Target, a YkuS family protein: MKNIGVQKGLSPIKDYLSSKGYNVQEFDTSAENAVKSLGNVDAIVVTGMDQNVMGIETTSTKVPIIDASGMVPEEVEQSINRLS

Starting binder, a nanobody (VHH): DVQLVESGGGLVNPGGSLRLSCAASGRTISNYTMGWFRQAPGKEREFVVAISSGGRTYDAVSLEGRFTISRDNAKNTVYLQINSLRPEDTAVYYCASSRVIYADGGSLSPEDAYWGQGTLVTVSS

In silico complex, binder last:
Amino acid sequence: MKNIGVQKGLSPIKDYLSSKGYNVQEFDTSAENAVKSLGNVDAIVVTGMDQNVMGIETTSTKVPIIDASGMVPEEVEQSINRLS
Amino acid sequence: DVQLVESGGGLVNPGGSLRLSCAASGRTISNYTMGWFRQAPGKEREFVVAISSGGRTYDAVSLEGRFTISRDNAKNTVYLQINSLRPEDTAVYYCASSRVIYADGGSLSPEDAYWGQGTLVTVSS
Repeated sequence: MKNIGVQKGLSPIKDYLSSKGYNVQEFDTSAENAVKSLGNVDAIVVTGMDQNVMGIETTSTKVPIIDASGMVPEEVEQSINRLS
Repeated sequence: DVQLVESGGGLVNPGGSLRLSCAASGRTISNYTMGWFRQAPGKEREFVVAISSGGRTYDAVSLEGRFTISRDNAKNTVYLQINSLRPEDTAVYYCASSRVIYADGGSLSPEDAYWGQGTLVTVSS
């Protein structure tokens, strides 16, 4: 799992994953079409309060969405690795 | 060690209601997506409903809103309210805890989830 979409505003997670060699794309979950600007990704990382990610039918495939609430960046990576 | 213990299952009449409980230990549920799945005899486990750490709920569309999840973070417990019970709702109901959901309707990731032992709901025909 190499391409990760990260909700805008989660810079510690973005910076950590980038430093580990993941290809990180930020996206803004406040807009209805935010996922359209997101390329093909293997996982999406959000906080648990983002309504636009859950109401968007932009994927007909199972793209996992990781709720990073209360996580440090290392825990986010561990969740990504469990999905691969 | 994480444990999820379901309770509240039993025999009910069609049209009835039931509330299931899932008490968690070894994990503070406030940071997790919690969900309910069910497995009828001879069928695959299917998603019923989930609630995110932020309180947003997700339910399987085919269940027509008859299933309502809630959580009580102070008691570290989630609940499943089942209304208008039908014989096809007969199944073992499982509680699950995960950081990961899928975009296809909010189902939990089976690979990341911790699972309870299950509680049997039988709806008489």

The site centres on the target strand from Ile65 to Asp67, its neighbouring loops, and a helix carrying Arg82 and Leu83. The nanobody's CDR3 pairs with that strand through backbone hydrogen bonds, while CDR2 reaches the target's Asp67 and the loop around Met54. Numbering is sequential along each chain, with no antibody scheme. All structures here are predicted, and each effect reflects a computed rating of the interface, not a measurement. The baseline is the best design so far.

The first mutant changes the binder's threonine 33 to valine in CDR1, and predicted binding is about the same. Threonine has no steady contact, and the similarly sized valine only grazes the target's Met49, so the hydroxyl seems to matter little. The baseline keeps threonine.

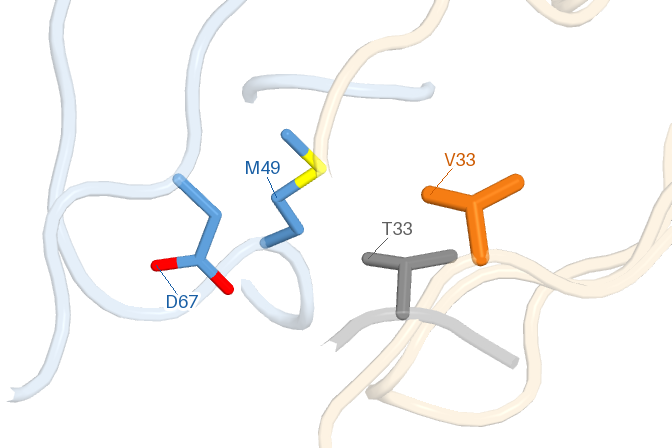
Threonine 33 to valine near the target's Met49 and Asp67, with the old side chain gray, the new one orange and target residues blue. Only one of the repeated predictions is pictured each time, with dashes for its possible hydrogen bonds; the text follows the consensus of the predictions, so the two can differ.

Changing valine 100 to leucine in CDR3 underperforms in silico. Valine rests against the target's Pro64 and Leu83, whereas the mutant has no reliable docked position. Both side chains are hydrophobic, so leucine's longer reach or different branching is the likelier problem. Valine stays.

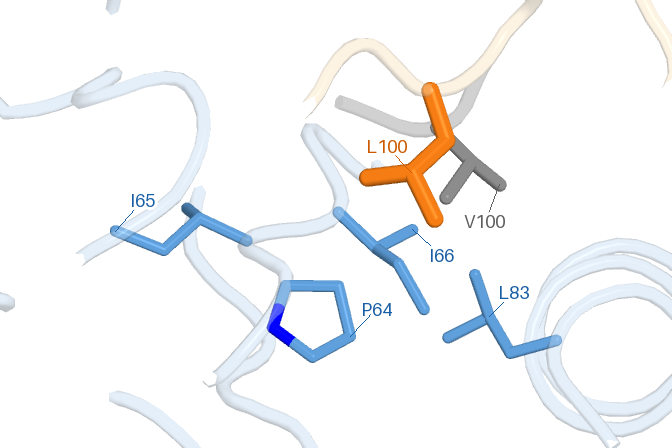
Valine 100 to leucine, with the target's Pro64, Ile65, Ile66 and Leu83.

With proline 110 to leucine, also in CDR3, predicted affinity rises. Neither residue holds a steady contact. Elsewhere, the binder's Ser52 gains hydrogen bonds to the backbone of the target's Gly48 and Met49, and Ser53 gains one to Gly48, while binder residues 100, 101 and 103 each lose a contact. Removing proline's ring may let the loop settle differently. This mutant becomes the baseline.

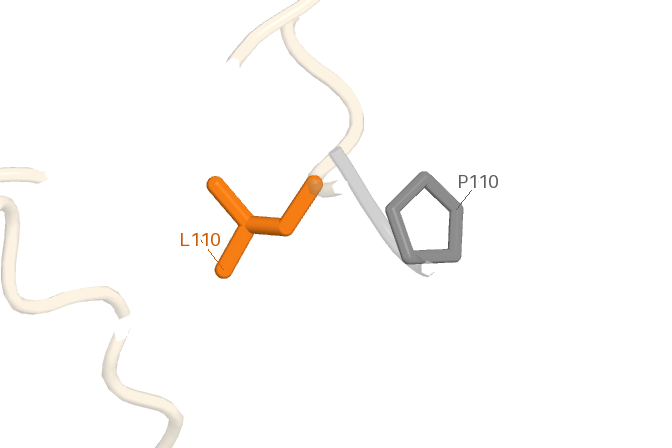
Proline 110 to leucine, with the old binder laid onto the new pose and no target residue close enough to draw.

Replacing serine 52 with threonine in CDR2 leaves the score essentially level. Threonine still touches the target's Met49 but lacks serine's two newly formed hydrogen bonds, and the binder's Arg56 and Tyr58 each lose one too. Those bonds appear dispensable, and the baseline is unchanged.

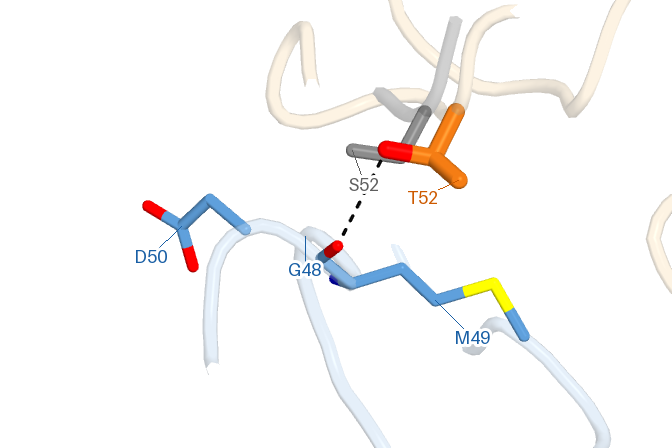
Serine 52 to threonine beside the target's Gly48, Met49 and Asp50.

Combining asparagine 31 to histidine in CDR1 with arginine 99 to phenylalanine in CDR3 makes predicted binding far weaker. Asn31 only brushes the target's Asp67 and Ser69, but Arg99 hydrogen-bonds to the backbone of both and lies against Met71. The mutant cannot be placed with confidence. Phenylalanine's side chain donates no hydrogen bonds, which makes it a suspect, though the two replacements cannot be separated. Both are dropped.

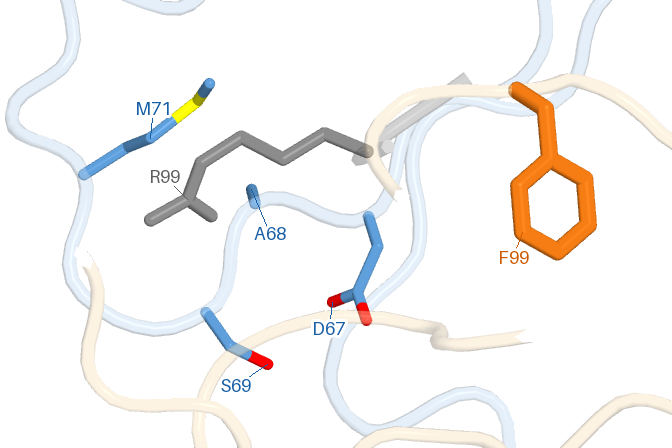
Arginine 99 to phenylalanine, laid onto the earlier pose, with the target's Asp67, Ala68, Ser69 and Met71.

Taking arginine 99 to lysine alone has no appreciable effect on predicted affinity. Lysine keeps the backbone pairing with the target's Asp67, the bond to Ser69's backbone and the Met71 contact, losing only the additional bond to Asp67. A long, flexible, positive side chain seems sufficient here. Arginine remains in the baseline.

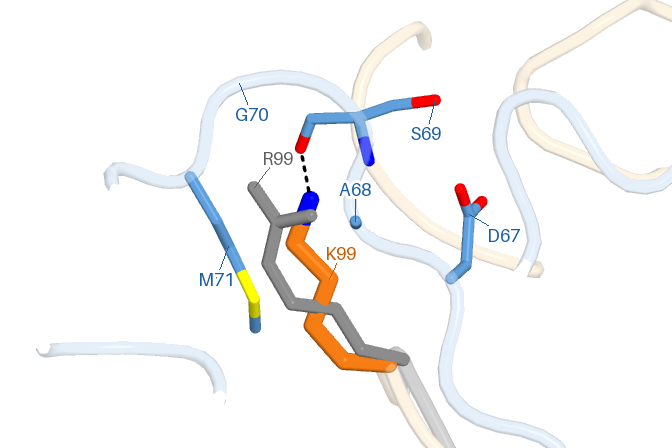
Arginine 99 to lysine along the target's Asp67 to Met71.

The replacement of aspartate 112 with tryptophan in CDR3 is predicted to destabilize the complex severely. Aspartate forms a salt bridge with Arg82 on the target helix, and with tryptophan no convincing pose emerges. Lost charge pairing, the bulky ring or both could be responsible. It is not kept.

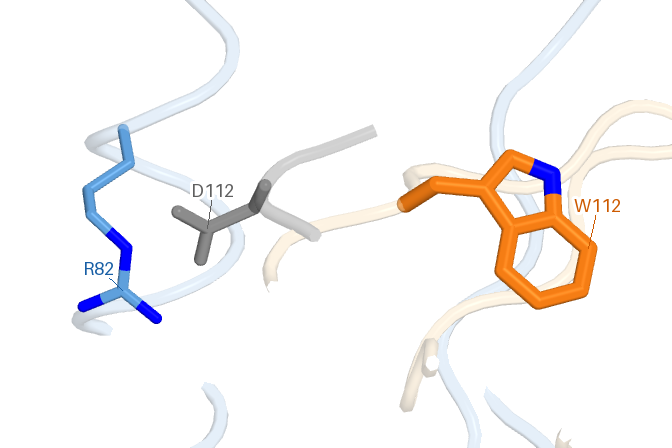
Aspartate 112 to tryptophan, laid onto the earlier pose, beside the target's Arg82.

For serine 53 to methionine in CDR2, predicted affinity falls sharply. Serine hydrogen-bonds to the target's Asp67, Ser69 and Gly48 backbone, while the methionine mutant has no dependable binding mode. A long nonpolar side chain probably crowds this polar spot and cannot replace the hydroxyl. Serine stays.

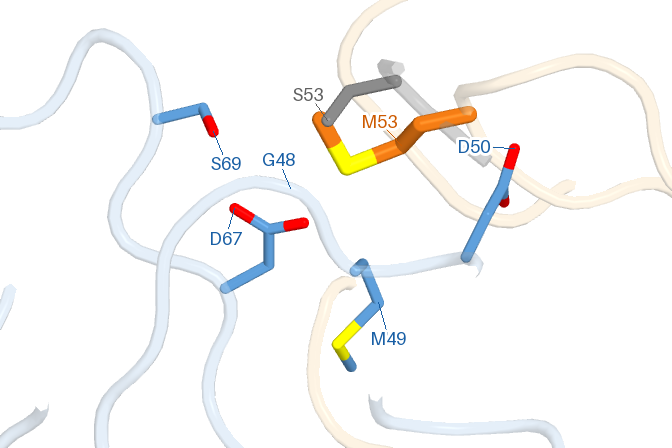
Serine 53 to methionine among the target's Gly48, Met49, Asp50, Asp67 and Ser69.

Changing threonine 33 to aspartate is far inferior by the score. Threonine lightly touches the target's Met49 and Asp67 in this baseline, and the mutant's docking is uncertain. Since neutral valine was tolerated, the likely cause is a negative charge placed next to Asp67. The replacement is discarded.

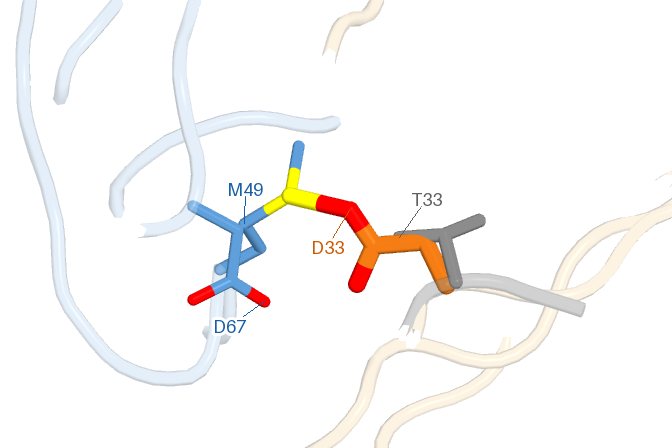
Threonine 33 to aspartate near the target's Met49 and Asp67.

Pairing valine 100 to leucine with glutamate 111 to isoleucine, both in CDR3, underperforms the baseline in silico. Leu100 trades the target's Leu83 for Ile66 and Ser79, while Ile111 keeps glutamate's Leu83 contact and adds Pro64. The pose shifts, and the binder's Ser52 loses its hydrogen bonds. This fits the earlier result for leucine alone, but leaves the effect of Ile111 unknown. Neither is kept.

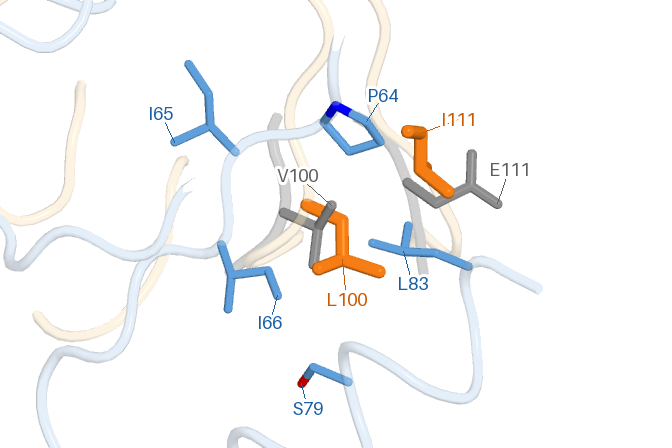
Valine 100 to leucine and glutamate 111 to isoleucine, with the target's Pro64, Ile66, Ser79 and Leu83.

Together, alanine 103 to isoleucine and aspartate 112 to leucine in CDR3 give stronger predicted binding. Alanine touched the target's Val53, whereas isoleucine reaches Ile56 and Thr59. Leu112 gives up the salt bridge but lies along the target helix, against Ser79, Arg82 and Leu83. Added nonpolar packing plausibly outweighs the lost polar contacts, although neither replacement can be credited alone. The salt bridge is evidently not essential in this pair, which suggests that tryptophan's trouble was size or shape. Both enter the baseline.

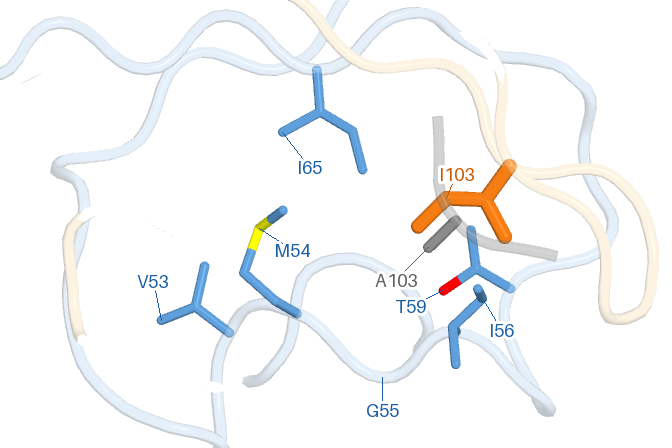
Alanine 103 to isoleucine, with the target's Val53, Ile56, Thr59 and Ile65.

On this new background, serine 52 to threonine again performs about equally in silico. Serine now has no steady contact, and threonine adds one with the target's Met49 to no evident benefit. The baseline retains serine.

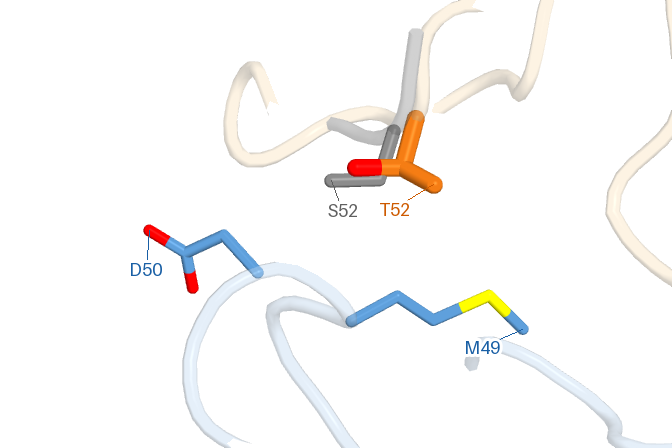
Serine 52 to threonine next to the target's Met49 and Asp50.

The mutant with serine 109 to asparagine in CDR3 is superior by the score. Neither side chain contacts the target steadily, but the binder's Tyr58 gains a hydrogen bond to the backbone of the target's Val53 and packs against Gly55. The effect is presumably indirect, and the contacts do not show how it arises. Asn109 is carried forward.

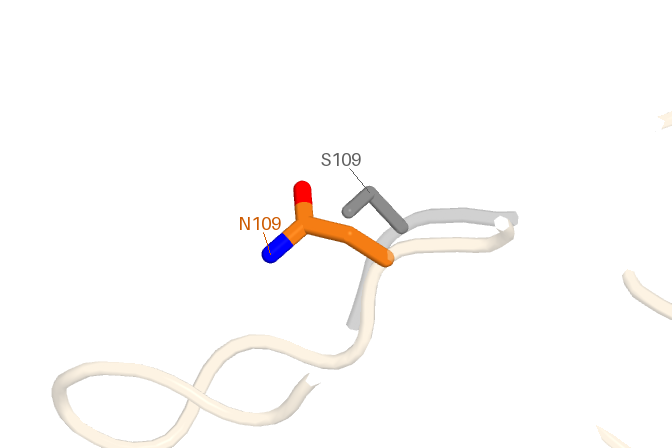
Serine 109 to asparagine, with no target residue close enough to draw.

Predicted affinity falls when isoleucine 103 goes to proline. In this baseline, isoleucine nestles among the target's Val53, Ile56, Thr59 and Thr61, and its backbone hydrogen-bonds to Thr61. Proline touches only Ile65. Its short ring and missing backbone NH probably explain the loss, which new contacts elsewhere, including a salt bridge from the binder's Arg56 to the target's Glu57, do not offset. Isoleucine stays.

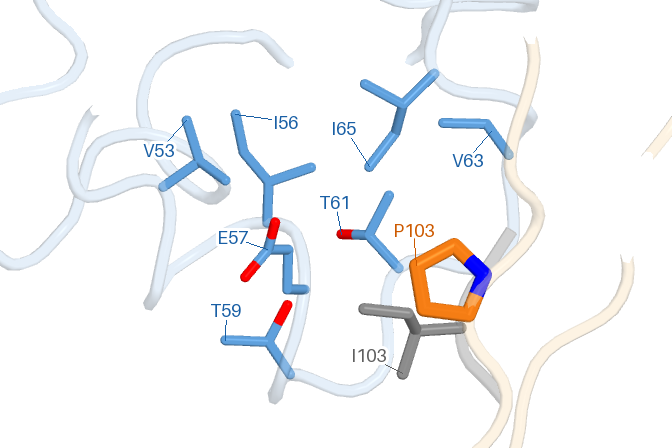
Isoleucine 103 to proline, with the target's Val53, Ile56, Thr59, Thr61 and Ile65.

Changing glycine 106 to valine in CDR3 makes predicted binding much weaker. Glycine just skims the target's Ile56, Glu57 and Thr59, and valine makes no steady contact. The binder's Arg56 and Tyr58 lose hydrogen bonds, and Ile103 loses the target's Thr59. The loop may need glycine's small size or backbone freedom, so glycine is retained.

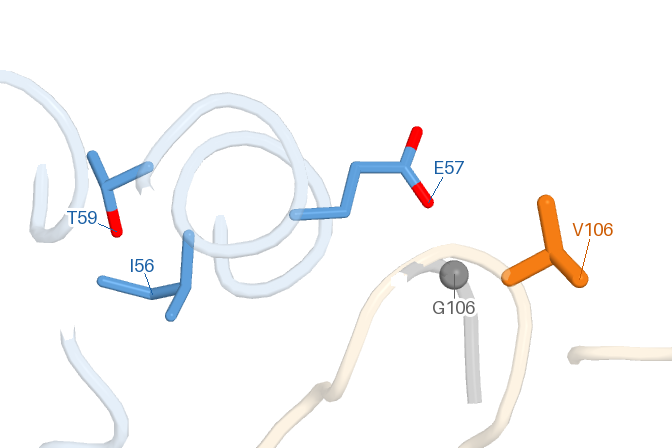
Glycine 106 to valine near the target's Ile56, Glu57 and Thr59.

The double mutant with tyrosine 58 to valine in CDR2 and valine 100 to isoleucine in CDR3 underperforms by a wide margin in silico. Tyrosine hydrogen-bonds to the backbone of the target's Val53 and covers Val53, Gly55 and Ile56, while Val58 meets only Met54. The framework residues Phe47 and Val61 also lose their hold on the target's Ile56 and Glu57. Ile100 keeps valine's contacts with the target's Pro64, Ile66 and Leu83, so losing tyrosine is the likelier cause, though it was not tested alone. Neither is adopted.

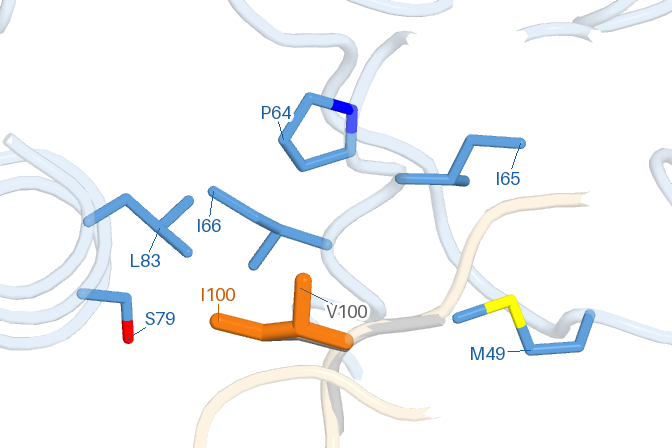
Valine 100 to isoleucine, with the target's Pro64, Ile66, Ser79 and Leu83.

The best design overall carries Ile103, Asn109, Leu110 and Leu112. It is far superior to the start by the score, and its predicted interface is confident.

Final binder: DVQLVESGGGLVNPGGSLRLSCAASGRTISNYTMGWFRQAPGKEREFVVAISSGGRTYDAVSLEGRFTISRDNAKNTVYLQINSLRPEDTAVYYCASSRVIYIDGGSLNLELAYWGQGTLVTVSS

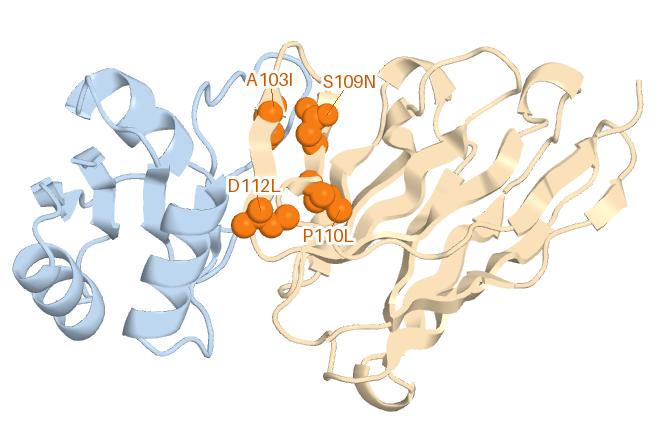
The whole final complex, with the target pale blue, the binder pale orange and the side chains that differ from the start as orange spheres.

For this target, the predictions favor a CDR3 that pairs its backbone, through binder residues 99, 101 and 103, with the target's Asp67, Ile65 and Thr61. Position 99 suits arginine or lysine, and 100 suits a compact valine against the target's Pro64, Ile66 and Leu83. Medium aliphatic side chains are favored as a pair at 103 and 112, facing the target's Ile56 loop and its helix respectively. The binder's Tyr58 and Arg56 hold the target's loop from Asp50 to Ile56, supported by framework Phe47. Leu110 and Asn109 appear to help indirectly.

The predictions disfavor aspartate at binder position 33, methionine in place of the small polar Ser53, leucine at 100, proline at 103, valine in place of Gly106 and tryptophan at 112. Phenylalanine at 99 and valine at 58 are also suspect, though each was seen only alongside another replacement.